# Design notes: a minibinder against a FecR-domain protein

The target is a FecR protein domain-containing protein from Rhodocyclales, and the sequence used may be only one domain of it. The family is named after FecR, a bacterial regulator of iron uptake.

Target sequence: MRSLLHLGWLLAVLALPASAQEWAGTVKSVRGDAVVERAGKAQPLAVGDKLFPRDKLVTGKDGQVGVTLRDDTLISTGANSQLVVAEFAFDAATQNGNVLLSVLRGVSAMVSGLVAKSNPQAMRVTTPTATAGIRGTEFIVEVEGE

The structures and outcomes in these notes are computed predictions; none comes from a laboratory measurement.

The site is mostly β-strand. One target stretch runs from A130 to R135, turns at G136, and returns from T137 to E142. It offers small or greasy surface at A130, A132, F139 and V141, and charge at R135, E138 and E142. K117, P120 and Q121 lie on nearby helices.

The binder is a minibinder of 88 residues.

Starting design: GIDLEIRPEELSFVITFDDGTRLIGIFDPDEPSMVNDVSFEDGRLYIEQDREAGTARVEYTSNDDDDDDDDFVFEYPFDYDDYRRRLQ

Structure prediction before any mutation:
């Protein structure tokens, strides 16, 4: 009777299906004091870092951060700023998705990408006082600081 | 309340809120249609660019459903060719 030892190795690795696209974008530039707050933990930002939905960008007095989202949306934060990537979804094949940014403090600039071009209602920025839909524009948000 | 400043020479607008928050929109001259839809406590501000006509249209809708008299439409000119030359 032959041993089936050659079949025993097939049980060790079960590849999970490809995860849903979880990351939102990539950090393209960093100057000065800049961190990401994720799950209550602050980490220094570096060029090439992935950003995920619900990440909060926080900059100090000399901080600046540039980000490109997966749909080619551009985001720049100035000094003393807080910006949350509140929601991000993008399907490159259909260009369906949504972008929700929350500017809590300071100055942020954004240039709409493919999500906004495919669906004018799909890119929005919020502040404590307003919600703005963005299609085909560069948009600068200044929230009163302390 | 809000203060809306139109800057046609820069293809832009500035909305200033009572708390000092500012929203600044800069129209992309290469887009055939541009829309900004701003909701806040008192109402909704809708800004649409008509590239062919070289004008932008502003519509304000009050959140008071029974008061159409507060609603308005305003158009202002802008010059895509001049804006593009200034960027060079």
């Amino acid at each position: 009777m032959r041993s089936l030892l050659h079949l025993g190795w097939l049980l060790a690795v079960l590849a999970l299906p490809a995860s849903a696209q979880e990351w939102a974008g990539t950090v393209k530039s960093v100057r000065g004091d800049a961190v990401v707050e994720r799950a209550g933990k602050a980490q220094p930002l570096a060029v090439g870092d992935k950003l995920f939905p619900r990440d909060k960008l926080v900059t100090g007095k000399d901080g600046q951060v540039g980000v490109t989202l997966r749909d080619d949306t551009l985001i720049s934060t100035g000094a003393n700023s807080q910006l949350v990537v509140a929601e991000f979804a993008f399907d490159a094949a259909t260009q369906n998705g949504n972008v929700l940014l929350s500017v809590l403090r300071g100055v942020s600039a954004m240039v709409s990408g493919l999500v906004a071009k495919s669906n004018p209602q799909a890119m929005r920025v919020t502040t404590p006082t307003a919600t703005a839909g963005i299609r085909g524009t560069e948009f600068i948000v200044e929230v009163e600081g302390e | 309340g809000i203060d809306l400043e139109i800057r046609p020479e820069e293809l832009s607008f500035v909305i200033t809120f009572d708390d000092g928050t500012r929203l600044i929109g800069i129209f992309d001259p290469d887009e055939p249609s541009m829309v900004n839809d701003v909701s806040f406590e008192d109402g909704r501000l809708y800004i649409e660019q008509d590239r062919e006509a070289g004008t932008a249209r502003v519509e304000y809708t009050s959140n008071d459903d029974d008061d159409d008299d507060d609603d308005f439409v305003f158009e202002y000119p802008f010059d895509y060719d001049d804006y593009r030359r200034r960027l060079q």

Its strand 3 runs along the target's 138–142 stretch and its strand 4 along 131–135, both through backbone hydrogen bonds. F17 and F40 cover A130, R22 forms a salt bridge with E142, and E31 forms one with K117. This design is the first current lead.

## Binder strands 3 and 4

Step 1 makes three replacements: F27Q, V38A and S39Y. In the lead, F27 rests against T137, V38 covers A132, and S39 makes a backbone hydrogen bond to T131. The F27Q, V38A, S39Y variant of the binder loses much of its affinity, by prediction, and the lead stands. The model cannot place this variant reliably, so there are no new contacts to read. Alanine's smaller side chain may leave A132 less covered, but the three effects cannot be separated.

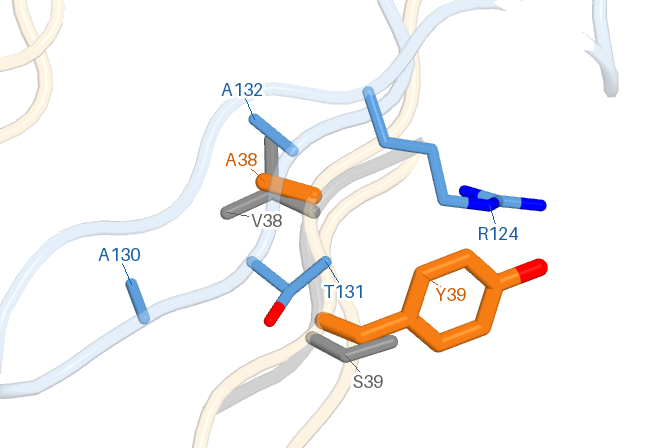
Close-up of S39Y and V38A, old side chains in gray and new ones in orange, with target residues R124, A130, T131 and A132 in blue. Here and below, any dashes link polar atoms that lie close in one sampled model; some don't hold up in repeat predictions, and the text doesn't count them.

Step 2 combines G25A, S33R and V38I. G25 lightly touches E138 and F139, S33 grazes R135, and V38 covers A132. The triple variant binds the target about equally, probably, and is not carried forward. A25 now rests against F139, I38 still covers A132, and R33 only grazes R135. F17 and D19 gain contacts with T129, while F13 loses F139, T21 loses T127 and N36 loses its hydrogen bond to T137. These gains and losses may simply offset each other.

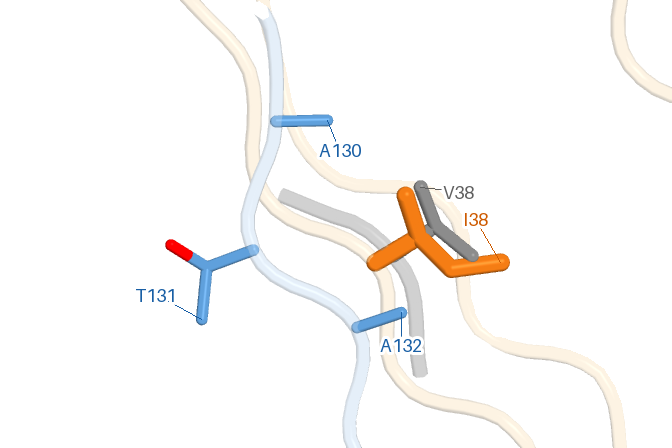
Close-up of V38I, with target residues A130, T131 and A132.

Step 3 brings in D19K, G20K and G25N. All three old residues have only light contacts: D19 with T129 and E144, G20 with E142 and E144, G25 with E138 and F139. The combined change hurts binding badly, the model predicts, and the lead is kept. No trustworthy bound arrangement emerges. By charge alone, lysines should suit the nearby glutamates, so the contacts do not explain the drop.

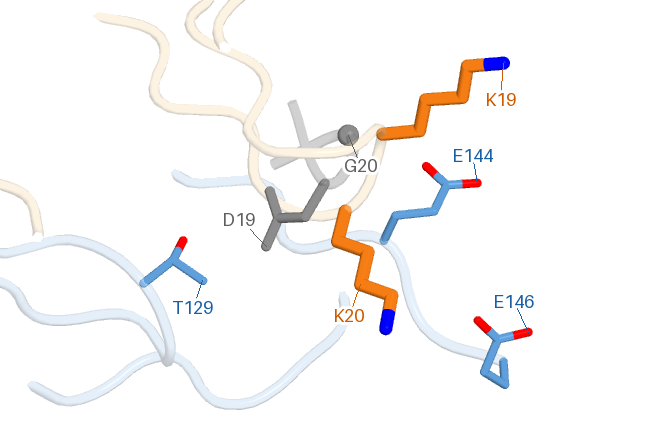
Close-up of D19K and G20K, with target residues T129, E144 and E146.

Step 4 tests F17A, D19T and M34Q. F17 covers A130, D19 grazes T129 and E144, and M34 lies against G136 and T137. The F17A, D19T, M34Q variant is predicted to lose a great deal of affinity, so the lead is unchanged. Its position on the target is again unclear. Replacing phenylalanine with alanine removes most of the greasy surface facing A130, a plausible part of the loss.

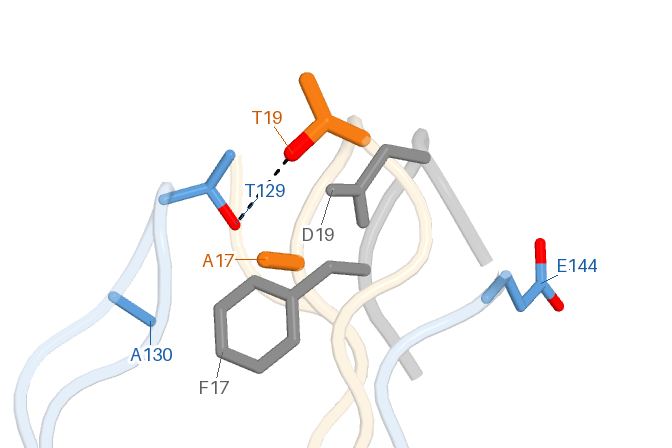
Close-up of D19T and F17A, with target residues T129, A130 and E144.

## From E142 to the G136 turn

Step 5 introduces R22H, V35Y and V38T. R22 holds E142 through a backbone hydrogen bond, side-chain contact and a salt bridge; V35 makes a backbone hydrogen bond to R135; V38 covers A132. This variant binds the target worse, probably, and is set aside. H22 keeps the backbone bond but not the salt bridge. Y35 trades its backbone bond for contacts with P120 and R135, including a side-chain hydrogen bond to the backbone of P120. T38 stays on A132, while T21 loses T127 and N36 loses its bond to T137. The missing charge pairing at E142 is one likely cost.

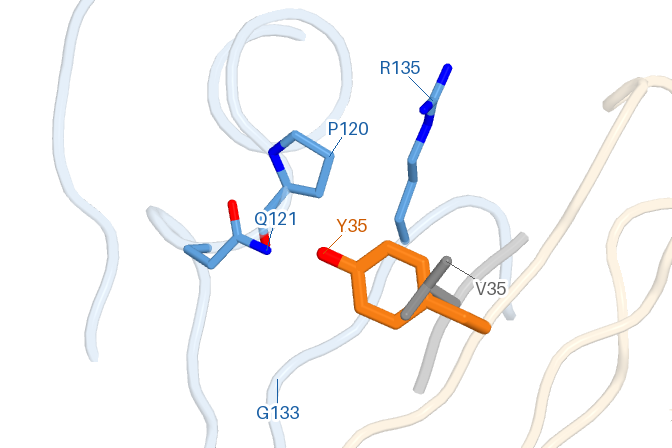
Close-up of V35Y, with target residues P120, Q121, G133 and R135.

Step 6 applies T21M, I24V and D28S. T21 rests against T127, I24 pairs with I140 by backbone and side chain, and D28 grazes G136. Together the replacements hurt binding severely, according to the prediction, and the lead remains. The model settles on no dependable pose. Valine is only slightly smaller than isoleucine, so I24V alone seems an unlikely explanation, but nothing here isolates the cause.

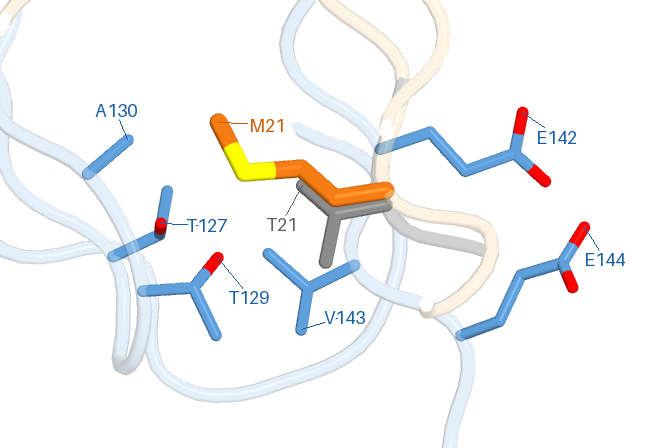
Close-up of T21M, with target residues T127, T129, A130, E142, V143 and E144.

Step 7 pairs S33R and M34E with A53K. S33 grazes R135, M34 lies against G136 and T137, and A53 has no lasting contact with the target. The S33R, M34E, A53K variant loses affinity, by prediction, and goes no further. E34 keeps G136 but not T137, and neither R33 nor K53 holds any target residue. Elsewhere, T21 loses T127, L23 loses V141, and E31 loses its salt bridge with K117. That lost charge pair probably contributes.

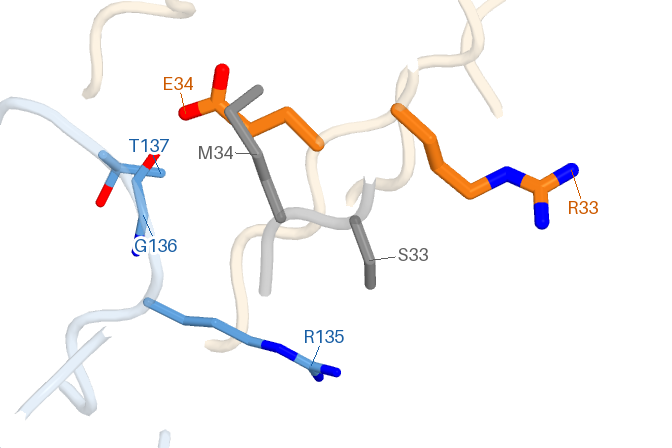
Close-up of M34E and S33R, with target residues R135, G136 and T137.

Step 8 consists of L23Q, E31I and M34R. L23 sits against F139 and V141, E31 pairs with K117 and touches G136, and M34 covers G136 and T137. The variant binds the target much worse, probably, and the lead holds. No contacts can be read with confidence. Polar glutamine is a poor match for greasy F139 and V141, which may account for some of the damage.

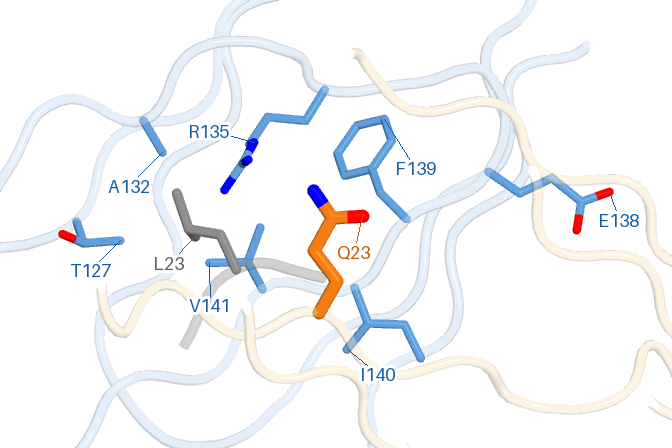
Close-up of L23Q, with target residues T127, A132, R135, E138, F139, I140 and V141.

Step 9 has F17L, D19N and R22M. F17 covers A130, D19 grazes T129 and E144, and R22 grips E142 by backbone, side-chain contact and salt bridge. The combination hurts binding, the model predicts, and is not kept. L17 only skims T129 and A130, N19 touches as lightly as before, and M22 retains just the backbone bond. D28 gains G136, but T21 loses T127. Uncharged methionine cannot pair with E142, a likely weakness.

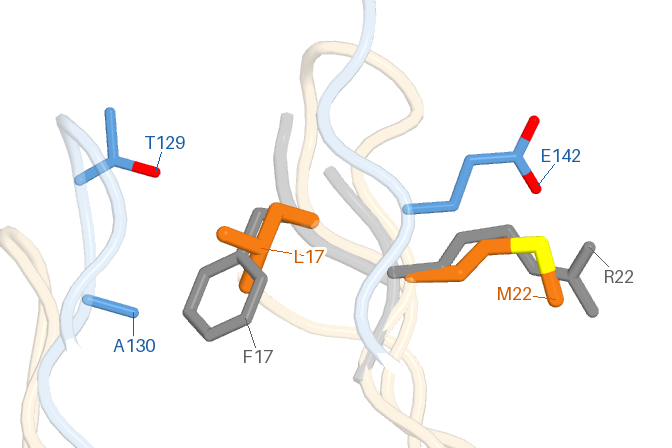
Close-up of R22M and F17L, with target residues T129, A130 and E142.

## A130, T137 and the strand 4 backbone

Step 10 joins F17M, F27K and M34D. F17 covers A130, F27 rests against T137, and M34 lies against G136 and T137. The F17M, F27K, M34D variant of the binder gains affinity, by prediction, and becomes the current lead. M17 still covers A130, K27 only skims G136 and T137, and D34 holds both of those residues. D19 gains a hydrogen bond to T129, D28 gains contact with G136, and E31 adds a salt bridge with R135; T21 loses T127 and I26 loses side-chain contact with E138. The new charge pair may help, though no single replacement can be credited.

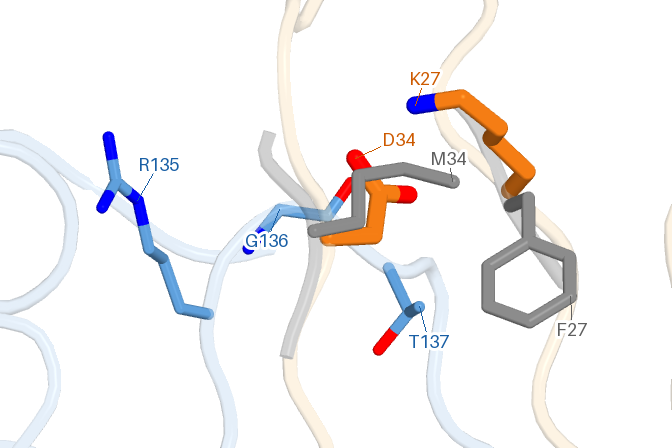
Close-up of M34D and F27K, with target residues R135, G136 and T137.

Step 11 starts from that lead with D28N, V38I and F40S. D28 touches G136 and makes a backbone hydrogen bond to it, V38 covers A132, and F40 covers A130. This variant binds the target worse, probably, and the lead stays. N28 even adds a side-chain hydrogen bond to the backbone of G136, and I38 keeps A132. S40, however, merely brushes T129 and A130. Serine is small and polar, so the lost greasy cover is a reasonable suspect.

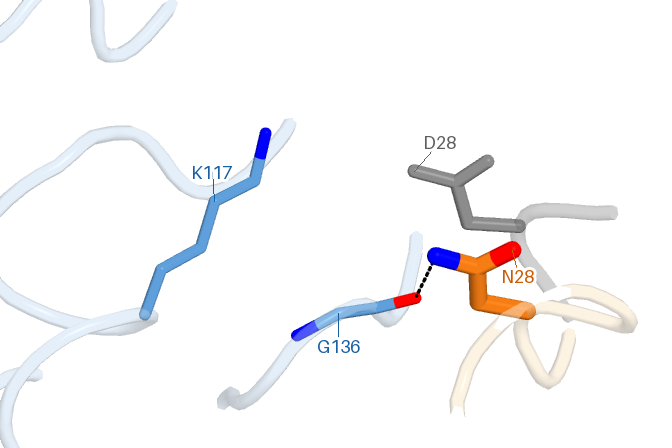
Close-up of D28N, with target residues K117 and G136.

Step 12 sets R22Y, I26F and F40H together. R22 has its backbone bond and salt bridge with E142, I26 a backbone bond with E138, and F40 its contact with A130. The triple change hurts binding greatly, the prediction says, and is dropped. The model gives no reliable placement. Tyrosine lacks arginine's positive charge, so losing the pairing with E142 may matter.

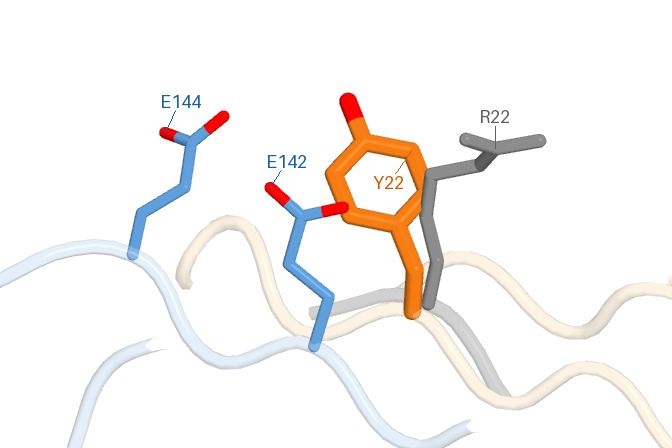
Close-up of R22Y, with target residues E142 and E144.

Step 13 carries F13Y, V35E and D37E. F13 grazes F139, V35 touches R135 and makes a backbone bond to it, and D37 makes a backbone bond to G133. The F13Y, V35E, D37E variant loses much of its predicted affinity, and the lead is retained. Y13 still grazes F139 and E37 keeps its backbone bond. E35 forms a salt bridge with R135 but gives up the backbone bond there. I26 regains E138, while E31 loses both R135 and G136, and D34 loses G136. The acid at 35 probably competes with E31 for R135, so charge pairing is moved rather than added.

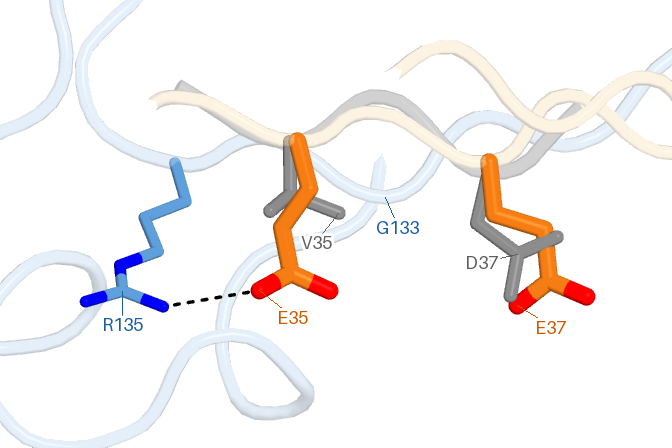
Close-up of D37E and V35E, with target residues G133 and R135.

Step 14 tries R22K, S39Q and F40T. R22 pairs with E142 by backbone and charge, S39 makes a backbone bond to T131, and F40 covers A130. The variant binds the target worse, probably, and is not adopted. K22 and Q39 keep their backbone bonds, but the salt bridge with E142 disappears and T40 only brushes T129 and A130. Threonine's smaller side chain likely covers A130 less well than phenylalanine's.

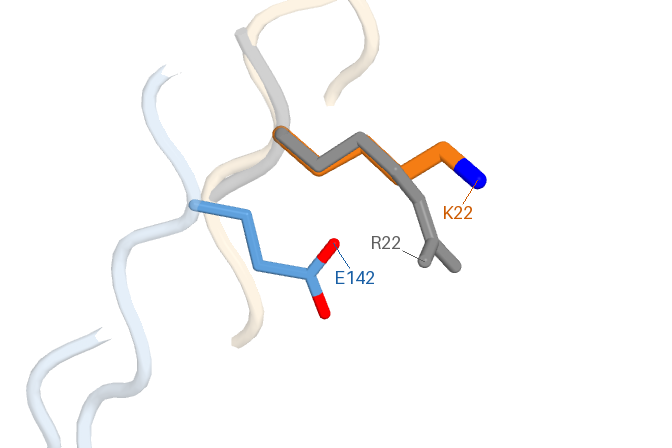
Close-up of R22K, with target residue E142.

Step 15 places L23I, K27Q and F40N. L23 sits against F139 and V141, K27 skims G136 and T137, and F40 covers A130. The set hurts binding badly, by prediction, and the lead survives. I23 keeps V141 but loses F139, Q27 skims only T137, and N40 still touches A130. T21 gains T127 and D37 a salt bridge with R124, but D28 and D34 lose G136 and E31 loses R135. The reduced greasy contact at F139 may be part of the cost.

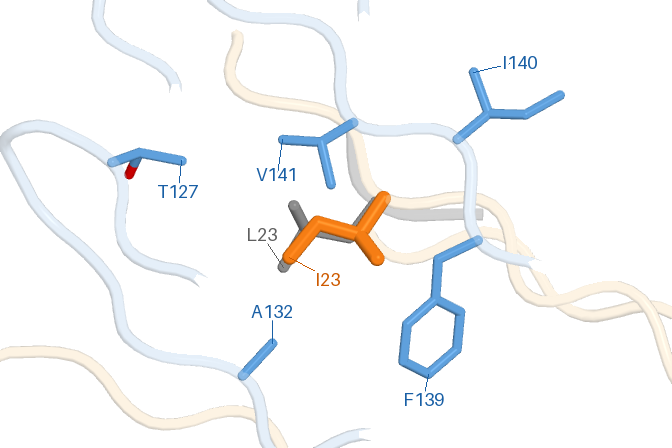
Close-up of L23I, with target residues T127, A132, F139, I140 and V141.

Step 16 holds M17F, D34M and S39T, the first two restoring residues of the starting design. M17 covers A130, D34 lies against G136 and T137, and S39 makes its backbone bond to T131. The M17F, D34M, S39T variant gains affinity, by prediction, and takes over as the current lead. F17 covers A130, M34 only skims R135, G136 and T137, and T39 keeps the backbone bond. T21 gains V143 and D28 gains T137, although D28 also sits near the like-charged E138. D19 loses its bond to T129, E31 its salt bridge with R135, and N36 its contact with F139. This mixed balance does not explain the gain.

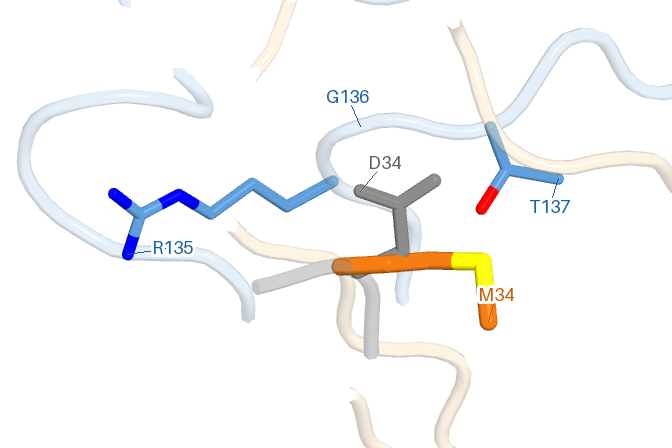
Close-up of D34M, with target residues R135, G136 and T137.

## The acids near K117, G136 and Q121

Step 17 changes D28P, E31Q and D37N. D28 makes a backbone bond to G136 and touches T137, E31 pairs with K117 and touches G136, and D37 has a hydrogen bond to Q121 plus a backbone bond to G133. This variant binds the target much worse, probably, and the lead is unchanged. No dependable pose is found. Neutral glutamine cannot form a salt bridge with K117, which may explain part of the loss.

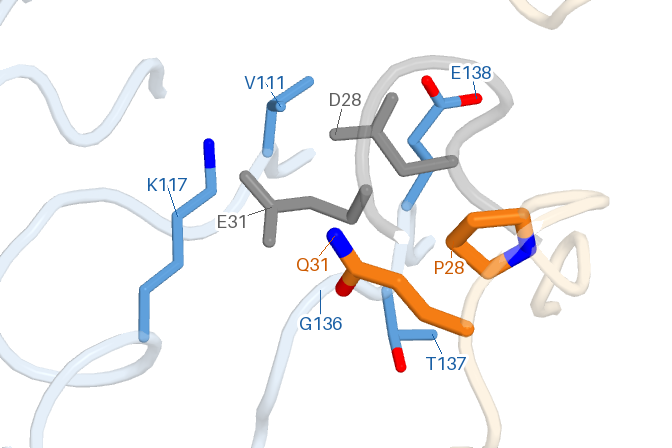
Close-up of D28P and E31Q, with target residues V111, K117, G136, T137 and E138.

The overall best is therefore the step 16 design. It differs from the starting design only by F27K and S39T, and is predicted to bind far better.

Final design: GIDLEIRPEELSFVITFDDGTRLIGIKDPDEPSMVNDVTFEDGRLYIEQDREAGTARVEYTSNDDDDDDDDFVFEYPFDYDDYRRRLQ

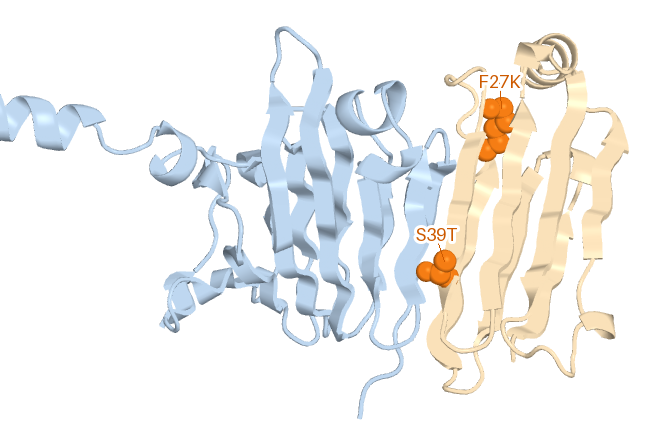
The whole final complex, target in pale blue and binder in pale orange, with the side chains that differ from the start, F27K and S39T, as orange spheres.

## What this target wants from a binder

The replacements always came in groups, so these lessons are tendencies in the predictions, not proven single effects.

The predictions favor greasy side chains over the target's small and greasy patches. Phenylalanine at binder positions 17 and 40 suits A130; methionine at 17 is also tolerated, while every smaller or more polar choice tried at 40 appears in a losing set. Leucine at 23 suits F139 and V141, and valine or perhaps isoleucine at 38 suits A132.

They also favor matched charge: arginine at 22 for E142, and glutamate at 31 for K117. Every substitute tried at these two positions belongs to a weaker variant.

Strand 4 seems to need its backbone bonds. Valine at 35 keeps the one to R135, which tyrosine and glutamate both lose. Serine or threonine fits at 39, and aspartate looks safest at 37. Lysine at 27 is favored in the final design, though its light contacts do not show why.

The combinations to avoid are those that shrink the greasy cover on A130, put polar groups against F139 and V141, or remove the charges facing E142 and K117.